# Side-chain changes in a nanobody against a GPW/gp25 family protein

A proline set among tyrosine and aliphatic side chains marks the site addressed here on a GPW/gp25 family protein from Kordiimonadales. The binder is a 113-residue nanobody. All structures and effects on binding are computed from a model's assessment of the interface, not measured.

Target sequence: MVTLEEDIVQSLIILLGTTPGERPMRPDYGCDLHRYLFEELDDSLCRYLRNLIQIAINRYEPRIDLNSVEYRADTAIGLIEFDIVYSVRTTSKVGNIVYPLYLEGGQPA

Starting nanobody: DVQLQASGGGSVQAGGSLRLSCVASQNISSFLPIGWYRQVPGSQRERVALIYNGRPLYAGSVEGRFTISRDNAKNSIYLQMNNLKPEDSAVYYCRAVYAREYWGQGTQVTVSS

Modelled complex:
């Protein structure tokens, strides 16, 4: 059995990990983060990916109010970690997740 | 909540070796990233080594001397530290991400010249 808070966390991870089109009955569900797997990591890309996350969460996770999406980028290894902070509408409890994204093909040089 | 227990710190002379262990309270196969940070008083924690999707990633200052490994059956990660230098003296923390960021309590490593 999962709590409401655990279910919301699992829902967010699934949403952000799903590429649009993977679910035939919900083709627009997901967040297209992996489209950029081979792009060079820079601040413009990080801001763009942050916006994609915000849009997806606001569209597909109605049980929360999204408070912030911030990021920490480690350009030496191509890792972005998104810090997502939200409030659960029914309980007013604050939750957060850290969502990592590794850009394998980006050439930092 | 995930709990991380770090151990294996101690005092050694320069050139010596230590092996750090970090045991998680649950299965670690889904953790991304998982690894080790260190902190000298008055400074921010710095990445030492981490594993992302099975790929070890090291700070340049420790590459070739430290080896990170993972044993999913024991819910553990390890840091083998060889050829230790006084500059490696710090509190070492394990860190894991599984939806949320989890930190272990630190273990002190002291390398005397």

Numbering is sequential along each chain and follows no antibody scheme. Residues belong to the nanobody unless assigned to the target.

In the starting model, Pro33 and Tyr52 rest against that proline, target Pro100. Ala99 pairs its backbone with target Val98, while Arg47, Arg95 and Glu101 form salt bridges with target Asp74, Glu81 and Arg72, respectively.

## p.Tyr52Lys + p.Ala99Leu

If tested, p.Tyr52Lys + p.Ala99Leu is expected to come out far behind the starting design. Originally, Tyr52 in CDR2 lies against target Leu79, Pro100 and Tyr102, and Ala99 in CDR3 hydrogen-bonds to the target backbone. The mutant cannot be placed reliably, and neither change can be blamed alone.

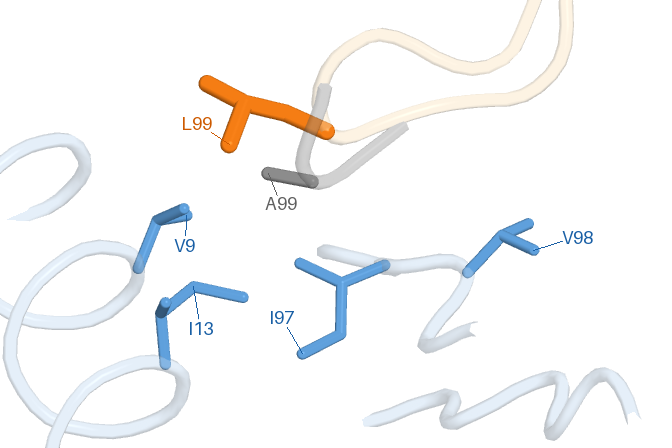
The p.Ala99Leu change, with the old side chain gray, the new one orange and target Val9, Ile13, Ile97 and Val98 blue. The close-ups each come from a single predicted structure, whose polar contacts are dashed; the text counts only contacts that most of the models share.

## p.Glu101Tyr

Computed against the starting design, p.Glu101Tyr is negative for binding. This CDR3 position gives up its salbridge to target Arg72 for a hydrogen bond to target Glu81 and contact with target Val98. The new contacts apparently do not repay the lost charge or the added bulk.

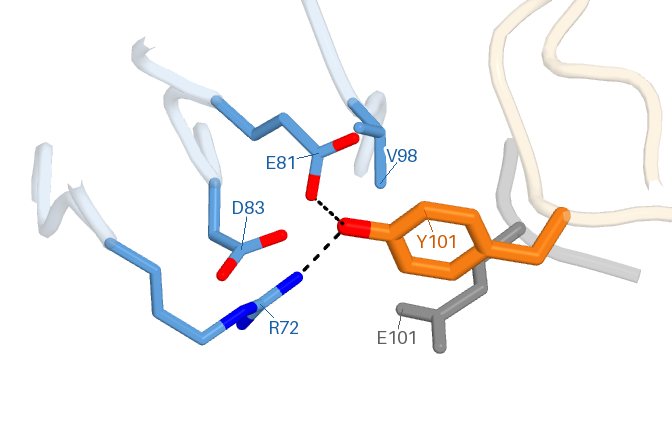
The p.Glu101Tyr change beside target Arg72, Glu81, Asp83 and Val98.

## p.Asn53Arg

The p.Asn53Arg mutant is predicted to bind about as well as the starting design. Neither side chain at this CDR2 position engages the target consistently, which probably explains the indifference. Asn53 stays.

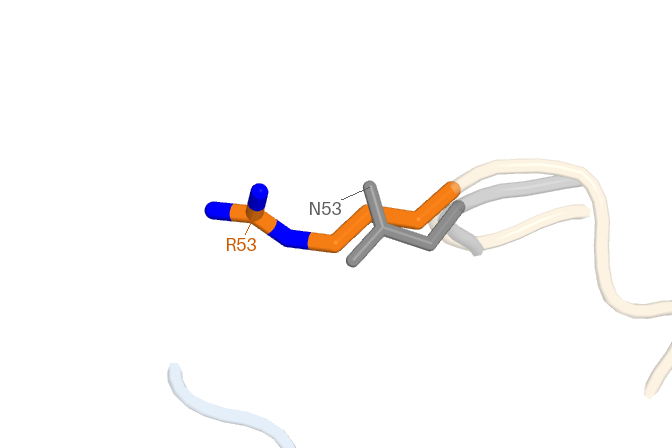
The p.Asn53Arg change, with no target residue near enough to draw.

## p.Leu32Thr + p.Pro33Asp

On this prediction, p.Leu32Thr + p.Pro33Asp would make binding weaker. In CDR1, residue 32 only grazes target Pro100 before and after. Asp33 keeps its predecessor's contact with that proline but brings a negative charge near target Glu81. Repulsion is a plausible cause, although the threonine may contribute.

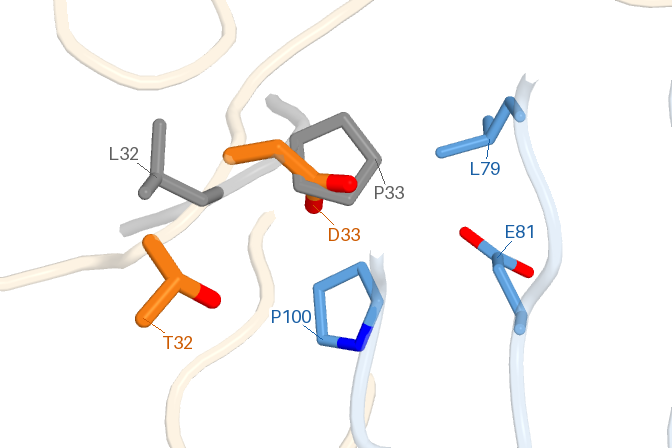
The p.Leu32Thr + p.Pro33Asp changes near target Leu79, Glu81 and Pro100.

## p.Leu50Phe

Grafting p.Leu50Phe onto the starting design leaves its modelled grip essentially unchanged. Leu50 in CDR2 scarcely reaches target Ile77, whereas phenylalanine lies against target Ile77 and Leu79. Leu57 meanwhile loses target Ile77, so one hydrophobic contact may simply replace another. The change is not kept.

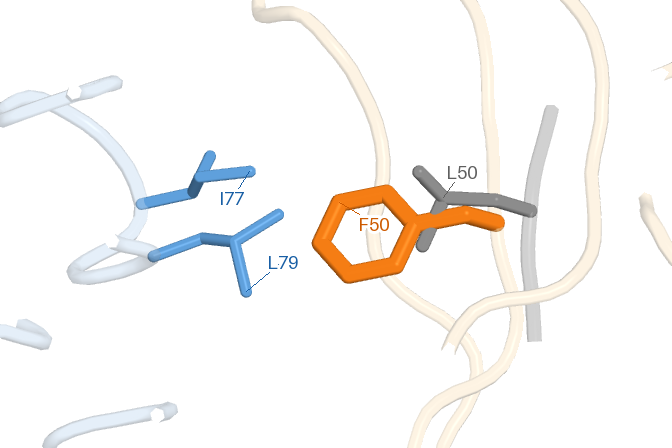
The p.Leu50Phe change beside target Ile77 and Leu79.

## p.Tyr98Leu + p.Ala99Gly

If tested, p.Tyr98Leu + p.Ala99Gly is expected to finish about level with the starting design. Residue 98 has no lasting target contact in either form, and glycine preserves the backbone hydrogen bond to target Val98, which needs no side chain. The changes could be individually neutral or could cancel, and the pair is set aside.

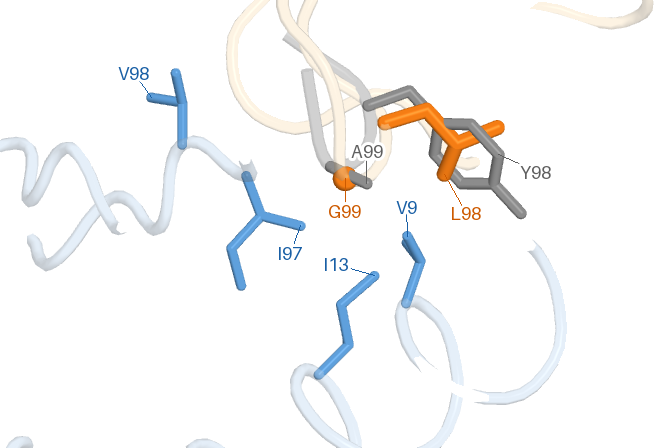
The p.Tyr98Leu + p.Ala99Gly changes near target Val9, Ile13, Ile97 and Val98.

## p.Tyr52Arg

Computed against the starting design, p.Tyr52Arg is strongly negative for binding. Arginine still touches target Tyr102, and it gains a salt bridge to target Glu104 and a hydrogen bond to the backbone of target Ile77. However, the packing against target Leu79 and Pro100 disappears, as does the bond to the target Tyr102 backbone. New polar contacts seem a poor substitute for the ring's fit.

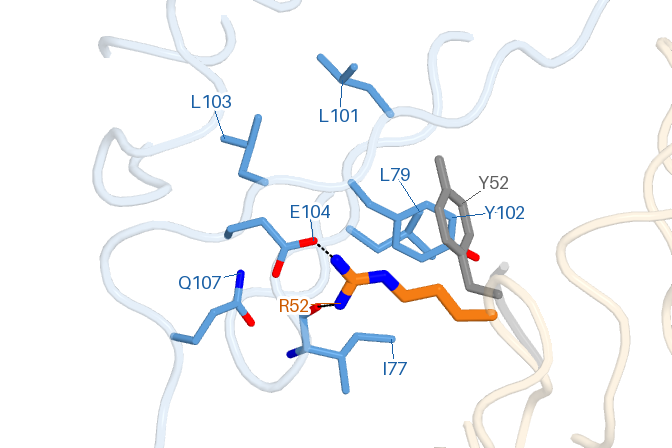
The p.Tyr52Arg change among target Ile77, Leu79, Tyr102 and Glu104.

## p.Arg95Lys

The p.Arg95Lys mutant is predicted to be a far weaker binder than the starting design. Arg95 in CDR3 pairs with target Glu81 despite lying near target Arg72. Lysine keeps the charge, yet no dependable complex emerges. Arginine's longer reach and broader hydrogen-bonding group may be what this position needs.

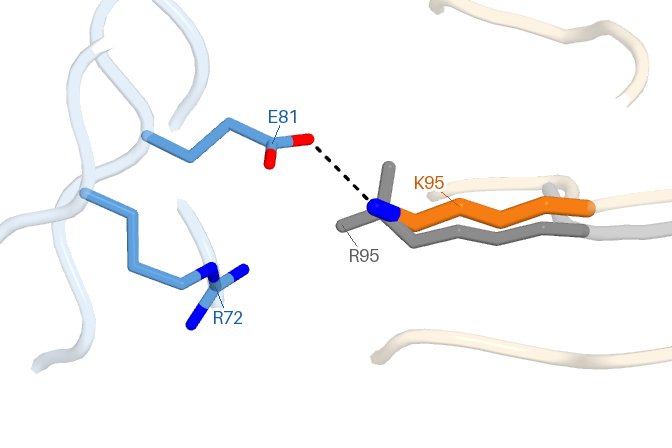
The p.Arg95Lys change beside target Arg72 and Glu81.

## p.Pro33Leu

On this prediction, p.Pro33Leu would make binding stronger. Leucine retains target Pro100 and extends to target Leu79, while neighbouring Leu32 settles against target Tyr99 and Pro100. A longer nonpolar side chain and a freer backbone may seat CDR1 better. The gain comes even though Glu101 loses its salt bridge to target Arg72, and this mutant becomes the best design so far.

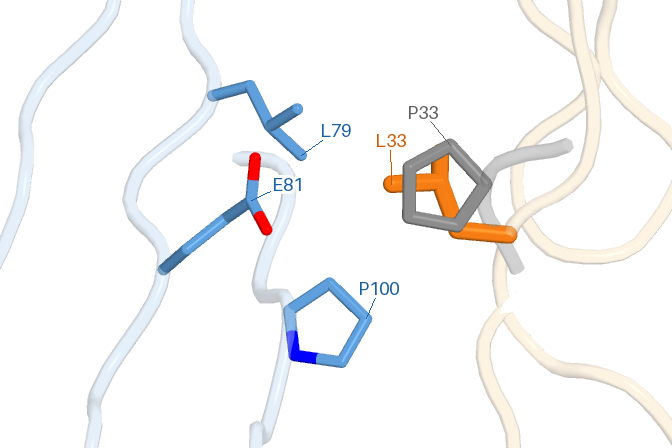
The p.Pro33Leu change near target Leu79, Glu81 and Pro100.

## p.Leu32Tyr + p.Arg100His

Grafting p.Leu32Tyr + p.Arg100His onto the best design so far improves its predicted grip. Tyr32 keeps target Tyr99 and Pro100, reaches target Ile13 and hydrogen-bonds to the backbone of target Val98. In CDR3, His100 merely brushes target Asn96, where arginine had no stable partner. The contacts point to the tyrosine, but its effect is not isolated. Both changes are carried forward.

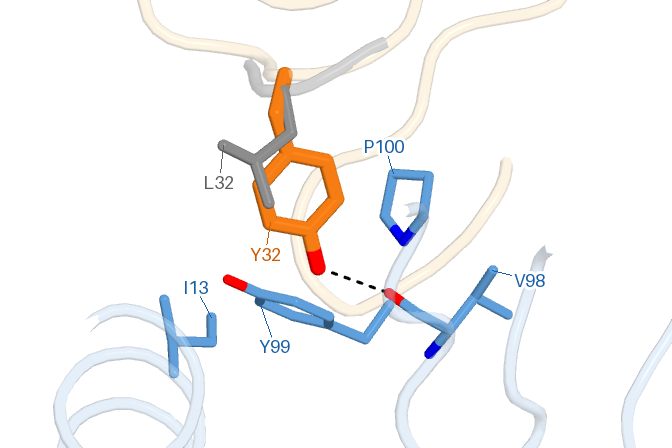
The p.Leu32Tyr change among target Ile13, Val98, Tyr99 and Pro100.

## p.Leu57Met

If tested, p.Leu57Met is expected to come out roughly level with the best design so far. Methionine maintains this CDR2 position's contact with target Tyr102 and adds target Ile77, while Leu33 loses target Pro100. Another nonpolar side chain appears tolerated without advantage, and Leu57 stays.

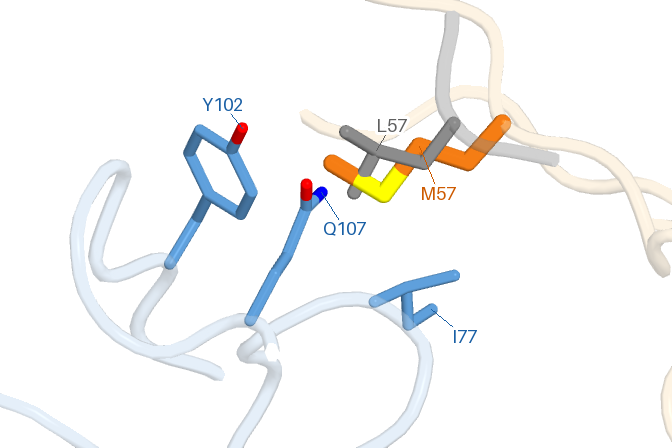
The p.Leu57Met change beside target Ile77, Tyr102 and Gln107.

## p.Glu101Trp

Computed against the best design so far, p.Glu101Trp is strongly negative for binding. Glu101 now only skims target Arg72, so losing that contact hardly explains the result. The large indole may be difficult to accommodate, but the mutant's placement is too uncertain to show this.

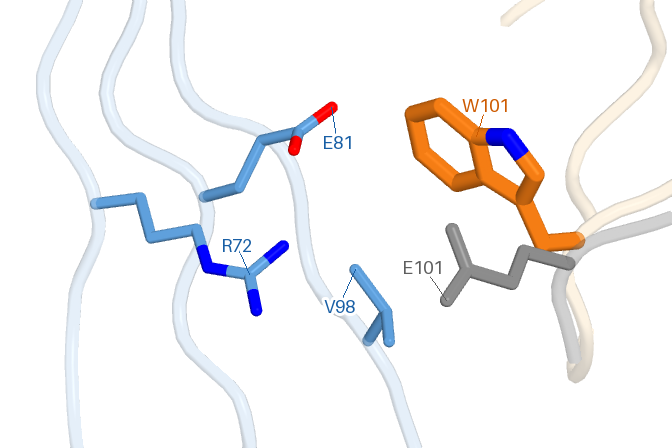
The p.Glu101Trp change near target Arg72, Glu81 and Val98.

## p.Leu57Gln

The p.Leu57Gln mutant is predicted to be a much weaker binder than the best design so far. Glutamine touches target Tyr102 as leucine does, although Arg55 stops packing against that ring. A polar amide may be costly on a surface that accepts leucine and methionine, but the contacts alone do not explain so large a drop.

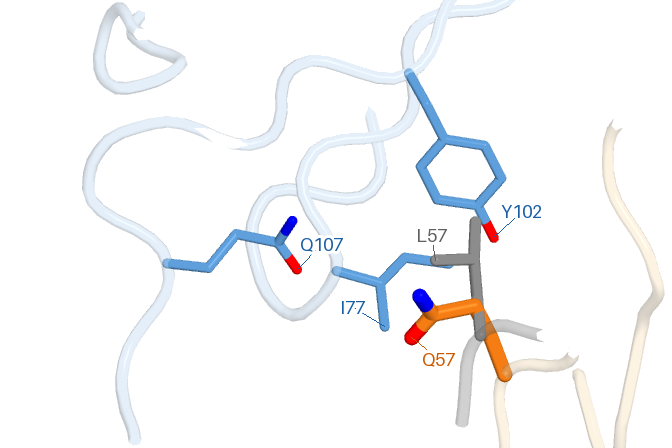
The p.Leu57Gln change beside target Ile77, Tyr102 and Gln107.

## p.Ala99Gly

On this prediction, p.Ala99Gly would make binding stronger. The backbone hydrogen bond to target Val98 persists, contact with target Ile97 is lost, and Glu101 now leans on target Val98. Removing the methyl group may let CDR3 lie more comfortably along the target. The earlier neutral result with glycine involved p.Tyr98Leu and a different background, either of which could mask a benefit. The change is kept.

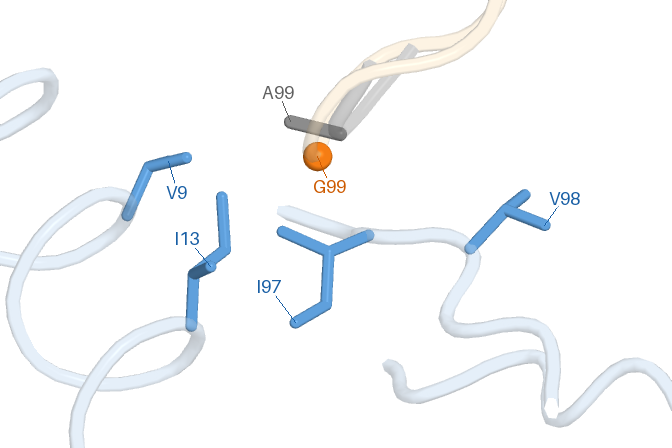
The p.Ala99Gly change near target Val9, Ile13, Ile97 and Val98.

## p.Tyr52Lys

Grafting p.Tyr52Lys onto the best design so far greatly loosens its predicted grip. Here Tyr52 covers target Leu79, Pro100, Leu101 and Tyr102 and hydrogen-bonds to the backbone of target Pro100 and Tyr102. Lysine retains only the packing against target Tyr102. As with arginine, a flexible cation seems unable to replace the ring.

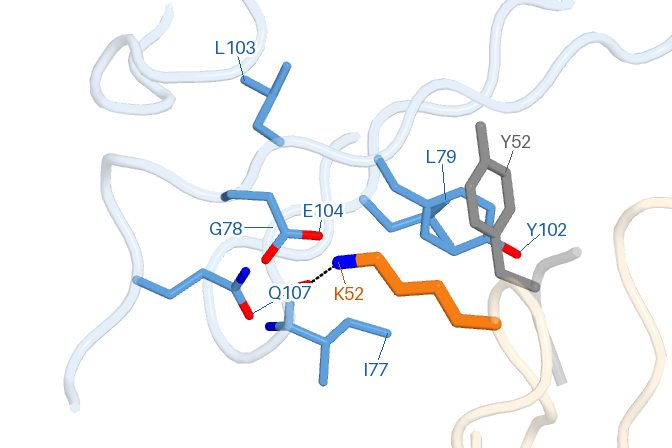
The p.Tyr52Lys change among target Ile77, Leu79, Tyr102 and Glu104.

## p.Leu33Phe + p.Tyr52Leu

If tested, p.Leu33Phe + p.Tyr52Leu is expected to fall far behind the best design so far. Phe33 keeps the contact with target Pro100. Leu52 still meets target Pro100, Leu101 and Tyr102 but loses target Leu79 and the hydrogen bonds, and Tyr32 parts from target Tyr99. Hydrophobicity alone may be insufficient at position 52, though the phenylalanine could share responsibility.

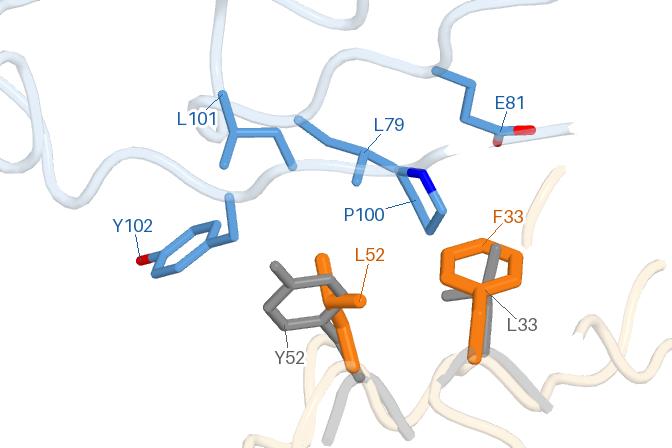
The p.Leu33Phe + p.Tyr52Leu changes near target Leu79, Pro100, Leu101 and Tyr102.

## p.Gly99Ser

Computed against the best design so far, p.Gly99Ser is strongly negative for binding. The backbone bond to target Val98 survives and Arg55 gains packing against target Glu104, so the contacts offer no explanation. With alanine also trailing glycine in this background, tight space or a backbone shape suited to glycine is plausible.

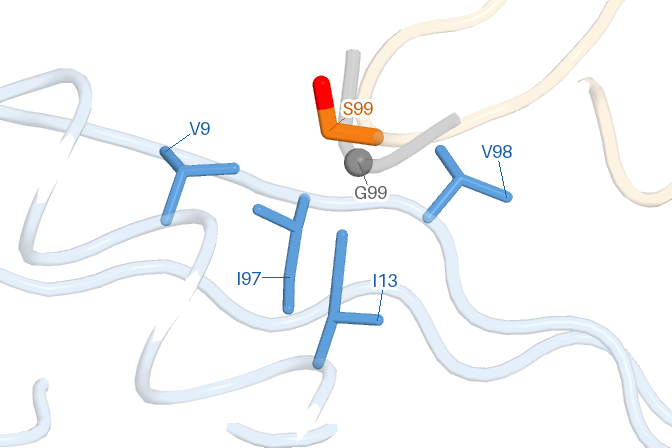
The p.Gly99Ser change near target Val9, Ile13, Ile97 and Val98.

## Final design: p.Leu32Tyr + p.Pro33Leu + p.Ala99Gly + p.Arg100His

The best design overall is predicted to bind far better than the start, and its interface is modelled with confidence.

Final sequence: DVQLQASGGGSVQAGGSLRLSCVASQNISSFYLIGWYRQVPGSQRERVALIYNGRPLYAGSVEGRFTISRDNAKNSIYLQMNNLKPEDSAVYYCRAVYGHEYWGQGTQVTVSS

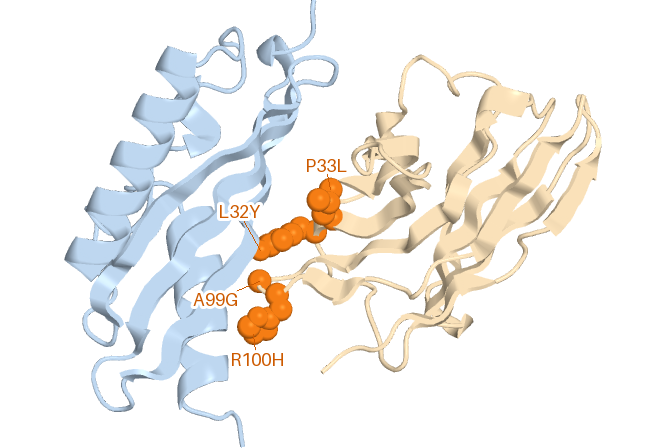
The final complex, with the target pale blue, the nanobody pale orange and side chains that differ from the start as orange spheres.

The predictions favor nonpolar cover around target Pro100, combined with hydrogen bonds to the nearby target backbone. Tyrosine provides both at position 52, and also at position 32, although its benefit there is seen only alongside His100. Leucine suits position 33, leucine or methionine suits position 57, and glycine is preferred at position 99, where the two backbones pair. On the charged side of the site, Arg95 is favored opposite target Glu81. Framework Arg47 retains its salt bridge to target Asp74, but its importance is untested.

The predictions disfavor positive side chains at position 52, lysine at 95, glutamine at 57, serine at 99, large aromatics at 101 and probably an acid at 33.